# Editing a nanobody against an Hpt domain protein

The target is an Hpt domain protein from Rosistilla, possibly just one domain of it.

Target sequence: MSELPKDDKPWIDRLGECTGNHHESMVAVAEGLVMELPDVSQRLRVAIAGGTPKEIERYGHTLKSCLKYVSSGDEVALAEEIERCGRESRVSDAVALYDQLQPTVQAWQDRVQQWLDRQ

Starting nanobody, numbered sequentially along its chain: DVQLVESGGGSVQAGGSLRLSCAASGKTDDILTMGWFRQAPGKEREGVAAGLVGGTSTYYADSVKGRFTVSLDNAENTVYLQMNSLKPEDTALYYCAASDLLIFFSLKPSLWAYWGQGTQVTVSS

The two are predicted to dock like this:
Amino acid sequence: MSELPKDDKPWIDRLGECTGNHHESMVAVAEGLVMELPDVSQRLRVAIAGGTPKEIERYGHTLKSCLKYVSSGDEVALAEEIERCGRESRVSDAVALYDQLQPTVQAWQDRVQQWLDRQ
Amino acid sequence: DVQLVESGGGSVQAGGSLRLSCAASGKTDDILTMGWFRQAPGKEREGVAAGLVGGTSTYYADSVKGRFTVSLDNAENTVYLQMNSLKPEDTALYYCAASDLLIFFSLKPSLWAYWGQGTQVTVSS
């Protein structure tokens, strides 16, 4: 579940496409991702634990938007479903989805930080 | 396709407070960050503060940290700048800016796509 593809080219290409292929913009977005992913993930966890559907929707949406910079895969779909759980007030469904998604979010934080360290 | 309208500027004595507002309209669905820049006469435009739309992450220039607070109203696509403990050095034309990139902590003007026309803040000693 937390295992990312070994090849960096696909996600770096996607980040480039999402930022107009300007290295400066890619670095700026990557810095944002490293800062924002842990914060939005923590806020989402708190929202789920507290049973607050509007906050679940909000942070699910933000997490989805962040992940789309590096992926079009299953983690984006999971974040989208968490957002939907918030919109539809299905709080208990969001628990398992969050637990499933969180290791992958952490893996992306680490991968993007490693790339940033080489820039 | 995105319009930004600032309000709340004016004149105030040093030590005073002002609150700026900026409403975004048009094709705002893709906006991820909003922020504030300023330009004093004879100086380059500089970043002041920015925040993530739909989140709580914010960033401030060192010169305003602790005195200014940026906040966002996600439902209204509106960003606010609360300015406290104002100094004469804060006198400037203040611009609202927005971006469809996750760049809220990058206060480089060239990375921001949309700009308002500005609102004047004047701080007298």
């Amino acid at each position: 579940m937390s295992e990312l593809p070994k090849d960096d080219k696909p996600w770096i290409d996607r980040l480039g496409e999402c930022t107009g292929n300007h290295h400066e913009s890619m670095v700026a977005v990557a810095e944002g991702l490293v800062m924002e992913l842990p914060d939005v993930s923590q806020r989402l966890r708190v929202a789920i634990a507290g049973g607050t559907p509007k906050e679940i929707e909000r942070y699910g949406h933000t997490l989805k938007s962040c992940l789309k910079y590096v992926s079009s895969g299953d983690e984006v779909a999971l974040a989208e479903e968490i957002e939907r759980c918030g919109r539809e007030s299905r709080v208990s469904d969001a628990v398992a989805l969050y637990d499933q998604l969180q290791p992958t979010v952490q893996a992306w934080q680490d991968r993007v930080q490693q790339w940033l360290d080489r820039q | 396709d995105v319009q930004l309208v600032e309000s709340g500027g004016g004149s105030v004595q040093a030590g005073g407070s002002l609150r700026l507002s900026c409403a975004a309209s048009g094709k705002t669905d893709d906006i991820l960050t909003m922020g504030w820049f300023r330009q004093a006469p004879g100086k380059e435009r500089e970043g002041v503060a920015a925040g993530l739309v739909g989140g709580t992450s914010t960033y401030y220039a060192d010169s305003v940290k602790g005195r200014f607070t940026v906040s966002l109203d996600n439902a209204e696509n509106t960003v606010y700048l609360q300015m406290n403990s104002l100094k004469p050095e804060d006198t400037a034309l203040y611009y609202c800016a927005a971006s469809d990139l996750l760049i809220f902590f990058s206060l480089k003007p060239s990375l921001w796509a949309y700009w308002g026309q500005g609102t004047q803040v004047t701080v007298s000693s």

Nothing here is measured: all structures and effects on binding are a model's predictions.

## Step 1: F105H

Problem: What happens when histidine replaces F105 in the binder's CDR3?

Solution: F105H ranks far better than the start and becomes the incumbent, the best design so far. Phenylalanine lies against target E31, G32 and M35. Histidine keeps E31 and M35, gives up G32, and reaches A28, also hydrogen bonding to its backbone. A smaller side chain may fit this helical surface more easily, and the new bond may contribute.

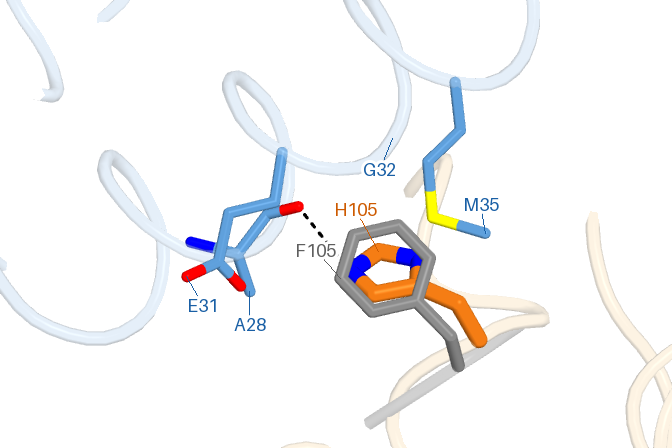
F105H beside target A28, E31, G32 and M35, with the old side chain gray, the new one orange and target residues blue. The close-ups each come from a single predicted structure, whose polar contacts are dashed; the text follows the consensus of the predictions, so the two can differ.

## Step 2: L102F/S110E

Problem: How does the incumbent respond to an added ring and an added acid in CDR3?

Solution: L102F/S110E is predicted to impair binding severely and is dropped. Binder L102 nestles against target G32, L33 and Y69, with a backbone hydrogen bond to Y69, while binder S110 only grazes target E24. The edited design has no reliable placement on the target, and this step alone cannot say which edit is responsible.

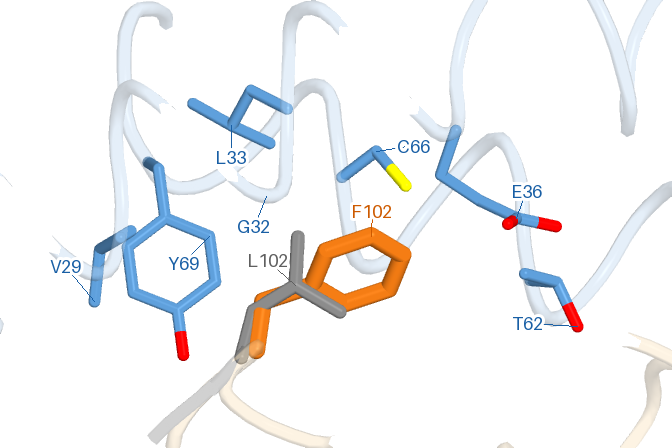
L102F among target V29, G32, L33, E36, T62, C66 and Y69.

## Step 3: L52S

Problem: What does a small, polar serine do in place of L52 in CDR2?

Solution: L52S ranks worse, so leucine stays. Packing against target E36 gives way to a hydrogen bond with it. Elsewhere, binder G54 and T56 gain hydrogen bonds to target T62 and D39 respectively, and binder L102 reaches target E36, but binder S57 loses its bond to D39. The added contacts apparently do not repay the loss of that bond and of leucine's nonpolar bulk.

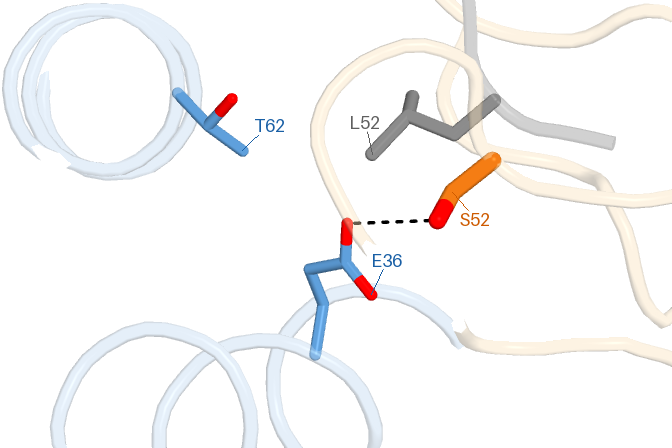
L52S with target E36 and T62.

## Step 4: L52F

Problem: How does a larger, aromatic side chain fare at the same position?

Solution: L52F is predicted to impair binding and is set aside. The ring keeps leucine's contact with target E36 and adds T62, but two hydrogen bonds disappear: binder G54 to target R58, and binder S57 to target D39. The extra volume may push CDR2 away from its polar partners.

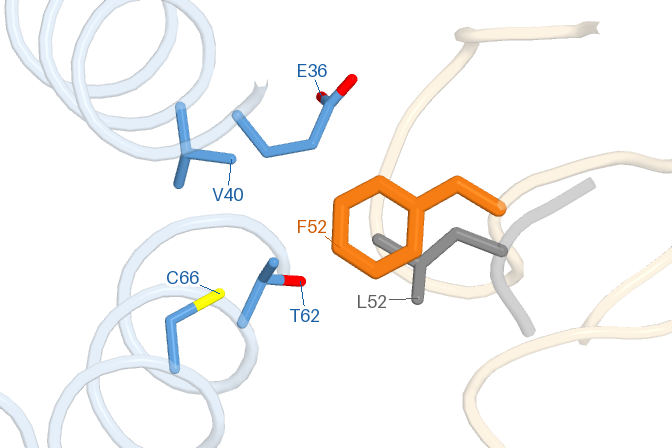
L52F near target E36, V40, T62 and C66.

## Step 5: L102F/H105K

Problem: What comes of pairing phenylalanine at 102 with lysine at 105 in CDR3?

Solution: The incumbent stands, as L102F/H105K ranks far worse. The pair alters both the leucine against target G32, L33 and Y69 and the histidine against target A28, E31 and M35. The resulting complex is too uncertain to read new contacts from, and the effect of lysine cannot be separated from that of phenylalanine.

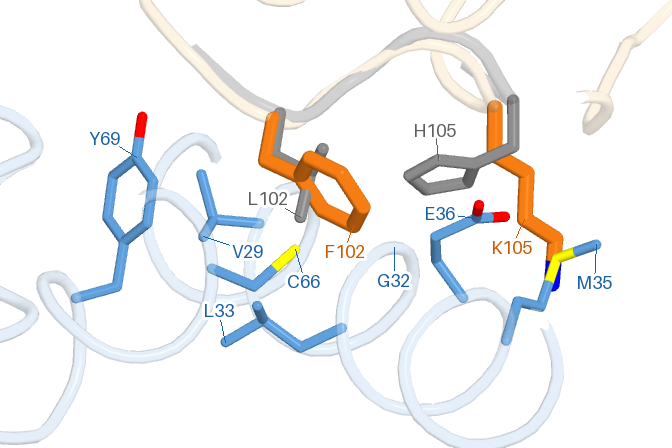
L102F/H105K with target V29, G32, L33, M35, E36, C66 and Y69.

## Step 6: L111Y

Problem: How does tyrosine compare with L111, late in CDR3?

Solution: L111Y is predicted to impair binding greatly and is not kept. Leucine rests on target E24, whereas tyrosine settles on A28, a helical turn away. Binder G54 gains a backbone hydrogen bond to target T62, and binder S57 loses its bond to target D39. These changes in another loop suggest that the bulky ring shifts how the whole nanobody sits.

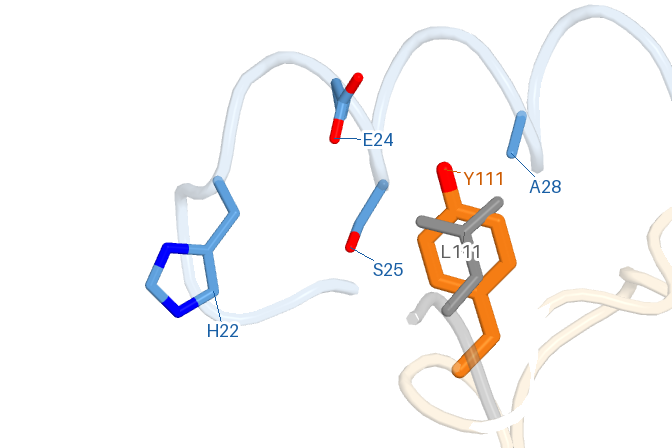
L111Y beside target H22, E24, S25 and A28.

## Step 7: G55K/S110T

Problem: What follows when G55 in CDR2 becomes lysine and S110 in CDR3 becomes threonine?

Solution: G55K/S110T ranks far worse and is discarded. In the incumbent, the G55 backbone hydrogen bonds to target R58, and S110 hardly meets target E24. With the edits, no dependable bound arrangement emerges. Lysine might be repelled by the arginine, or the turn might need glycine's flexibility, but neither edit is tested alone.

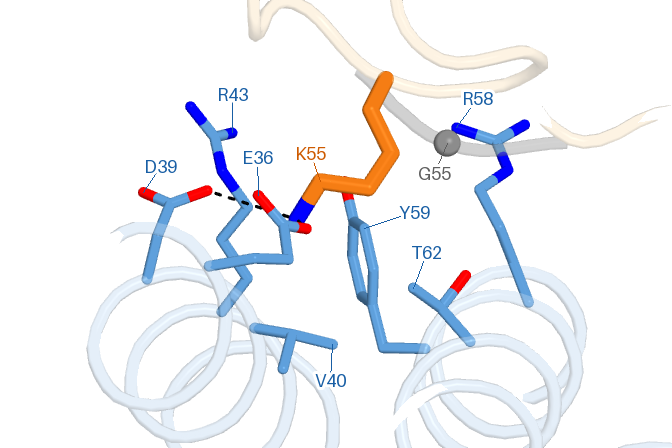
G55K with nearby target residues including D39, R43, R58 and Y59.

## Step 8: L102F

Problem: What does phenylalanine at CDR3 position 102 do by itself?

Solution: Alone, L102F ranks far worse, and leucine remains. Its contacts with target G32, L33 and Y69 again give way to a complex that cannot be modelled with confidence. This edit is thus enough to account for steps 2 and 5, though their other edits are not shown to be harmless. The site probably fits a branched aliphatic side chain too closely to admit a rigid ring.

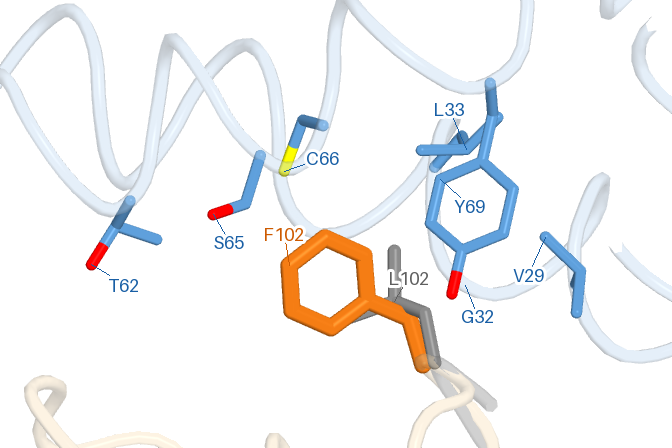
L102F surrounded by target V29, G32, L33, T62, S65, C66 and Y69.

## Step 9: I103M

Problem: What is the effect of exchanging isoleucine for methionine at CDR3 position 103?

Solution: I103M is predicted to impair binding sharply, leaving the incumbent in place. Isoleucine presses on target A28, while methionine finds no lasting contact. Both are hydrophobic, so shape is the likelier cause: a stiff, beta-branched side chain may stay seated on a small alanine where a flexible one wanders.

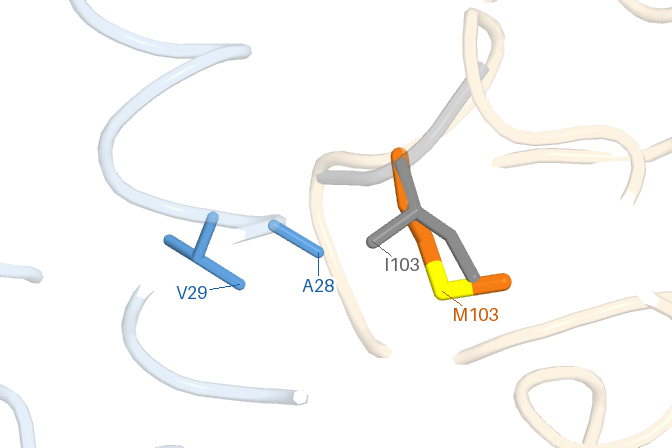
I103M next to target A28 and V29.

## Step 10: L32Q

Problem: How does the design fare with glutamine in place of L32 in CDR1?

Solution: L32Q is predicted to improve binding and joins H105 in the new incumbent. Like leucine, glutamine lies against target Y69, but it also hydrogen bonds to it. Tyrosine offers both a ring and a hydroxyl, so it plausibly suits a partner that can pack and bond at once. The gain comes even though binder G54 loses its backbone bond to target R58.

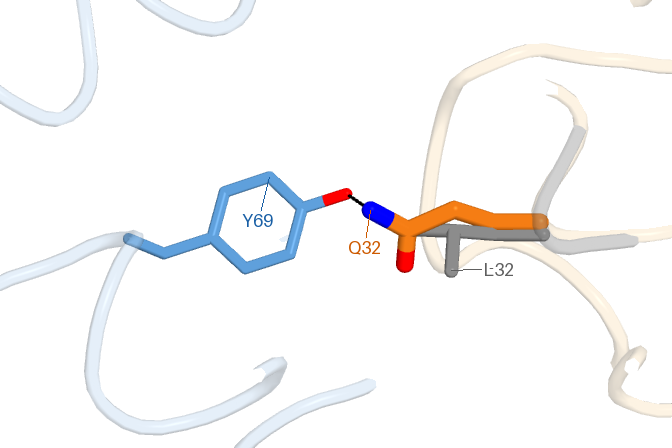
L32Q with target Y69.

## Step 11: L111H

Problem: What does histidine do at CDR3 position 111?

Solution: L111H ranks worse and is not carried forward. Where leucine makes solid contact with target E24, histidine only brushes E24 and A28. Binder G54 regains its bond to target R58, but binder T56 comes away from target Y59. Neither ring tried here preserves the packing on E24, which suggests that leucine's shape matters.

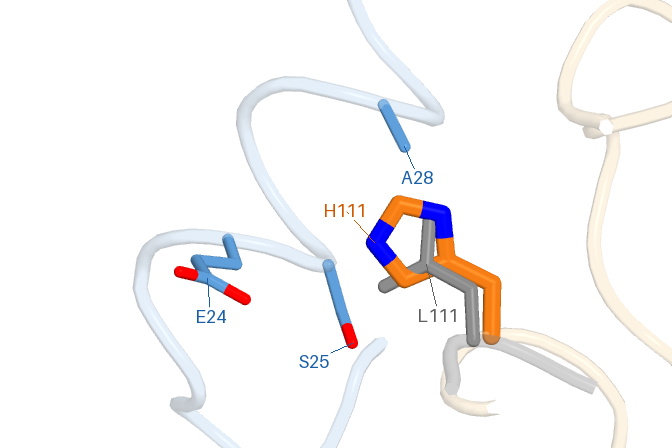
L111H near target E24, S25 and A28.

## Step 12: L52E/Y59N

Problem: What happens with glutamate at 52 and asparagine at 59 in the binder's CDR2?

Solution: L52E/Y59N is predicted to impair binding heavily, so neither edit stays. Glutamate touches target E36 as leucine does, but brings two negative charges close together. Binder position 59 has no persistent target contact before or after. Repulsion is the most direct explanation, although an indirect cost of Y59N cannot be excluded.

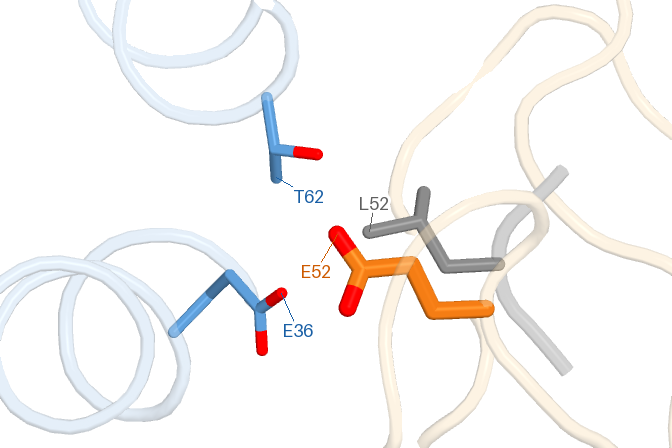
L52E beside target E36 and T62.

## Step 13: T56A/H105A

Problem: What results from placing alanine at both 56 in CDR2 and 105 in CDR3?

Solution: T56A/H105A ranks better, and both edits join Q32 in the incumbent. Binder position 56 moves from target Y59 to R43. At 105, alanine keeps target E31 but gives up M35 and the hydrogen bond to A28. Neighboring binder F104 now covers target G32 and M35, and binder G54 recovers its bond to target R58.

Shrinking 105 may make room for F104, which would fit the idea that reduced bulk helps in step 1. Because the edits arrive together, neither can take the credit alone.

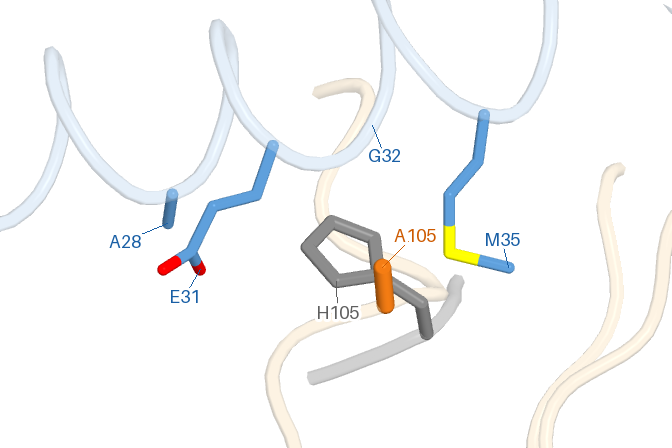
H105A with target A28, E31, G32 and M35.

## Step 14: F104I

Problem: How does isoleucine compare with F104 in CDR3?

Solution: F104I is predicted to impair binding, and phenylalanine is retained. The ring spans target G32, M35 and E36, whereas isoleucine merely skims G32 and M35. Binder S106 also loses touch with target A28. A glycine leaves a shallow, open patch on a helix, which a broad ring probably covers better than a short branched chain.

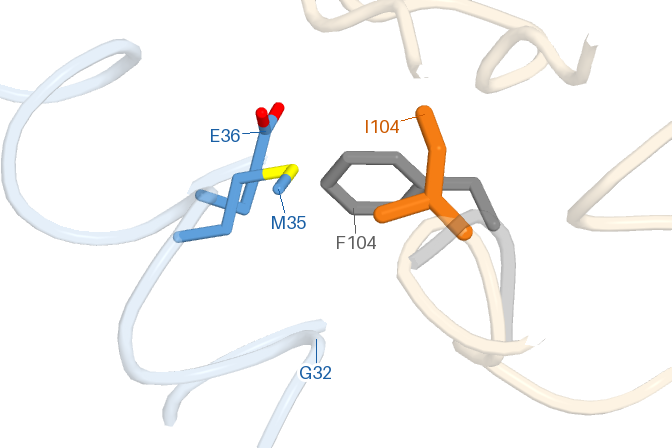
F104I beside target G32, M35 and E36.

## Step 15: A56M

Problem: What does the longer side chain of methionine do at CDR2 position 56?

Solution: A56M ranks about level with the incumbent, which keeps its alanine. Methionine holds the contact with target R43 and extends to target Y59. There seems to be room for a longer side chain, but the extra contact brings no clear predicted benefit.

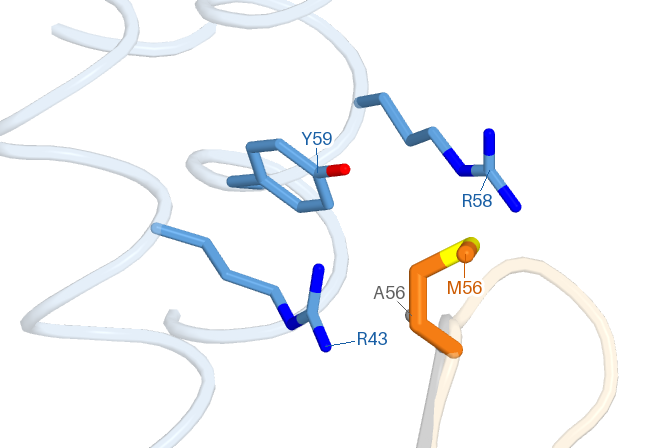
A56M near target R43, R58 and Y59.

## Step 16: F104L

Problem: How does leucine fare at CDR3 position 104?

Solution: F104L ranks far worse and is dropped. Of the ring's partners, target G32, M35 and E36, leucine retains only M35. CDR2 contacts change too: binder A56 gains a backbone hydrogen bond to target E36 and touches D39, while binder S57 bonds to the backbone of target M35. These additions evidently do not compensate. As with isoleucine, hydrophobicity without the ring's breadth appears insufficient.

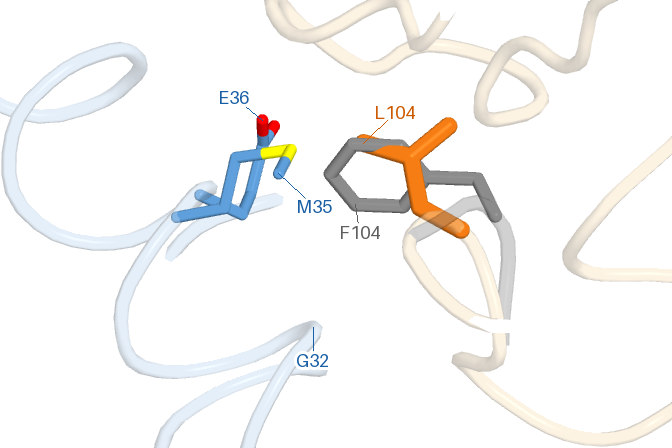
F104L with target G32, M35 and E36.

## The final design: L32Q/T56A/F105A

The best design overall is the incumbent from step 13. It ranks far better than the start, and its interface is predicted with confidence.

Final sequence: DVQLVESGGGSVQAGGSLRLSCAASGKTDDIQTMGWFRQAPGKEREGVAAGLVGGASTYYADSVKGRFTVSLDNAENTVYLQMNSLKPEDTALYYCAASDLLIFASLKPSLWAYWGQGTQVTVSS

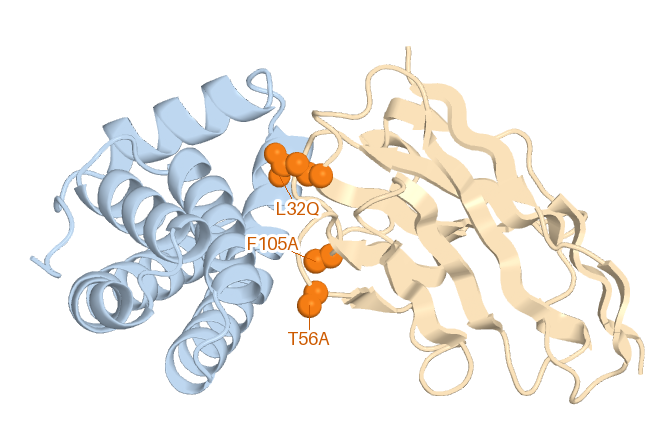
The whole final complex, with the target pale blue, the binder pale orange and the side chains that differ from the start as orange spheres.

## What this target wants from a binder

The predictions favor a closely fitted hydrophobic stretch of CDR3 along the target helix that carries A28 to E36. Binder L102 meets target G32, L33 and Y69, binder I103 sits on target A28, and binder F104 spreads over target G32, M35 and E36. Beside them, position 105 does well with less bulk than phenylalanine, and is alanine in the best design. At target E24, leucine is the preferred residue at binder 111, while binder K108 forms a salt bridge that no edit tests.

In CDR1, the predictions favor glutamine at 32, which both packs against and hydrogen bonds to target Y69. In CDR2, they favor a medium-sized nonpolar leucine at 52 against target E36. The best design also keeps backbone hydrogen bonds from binder G54 and G55 to target R58, from binder G54 to target T62, and bonds from binder S57 to target E36 and D39. Binder position 56 accepts alanine or methionine.

The predictions disfavor rings at binder 52, 102 and 111, serine at 52, methionine at 103, and leucine or isoleucine at 104. An acid at 52 and lysine at 55 also look risky, though each appears only alongside another edit. Throughout, new hydrogen bonds seem a poor trade for well-fitted packing at 52 or 104.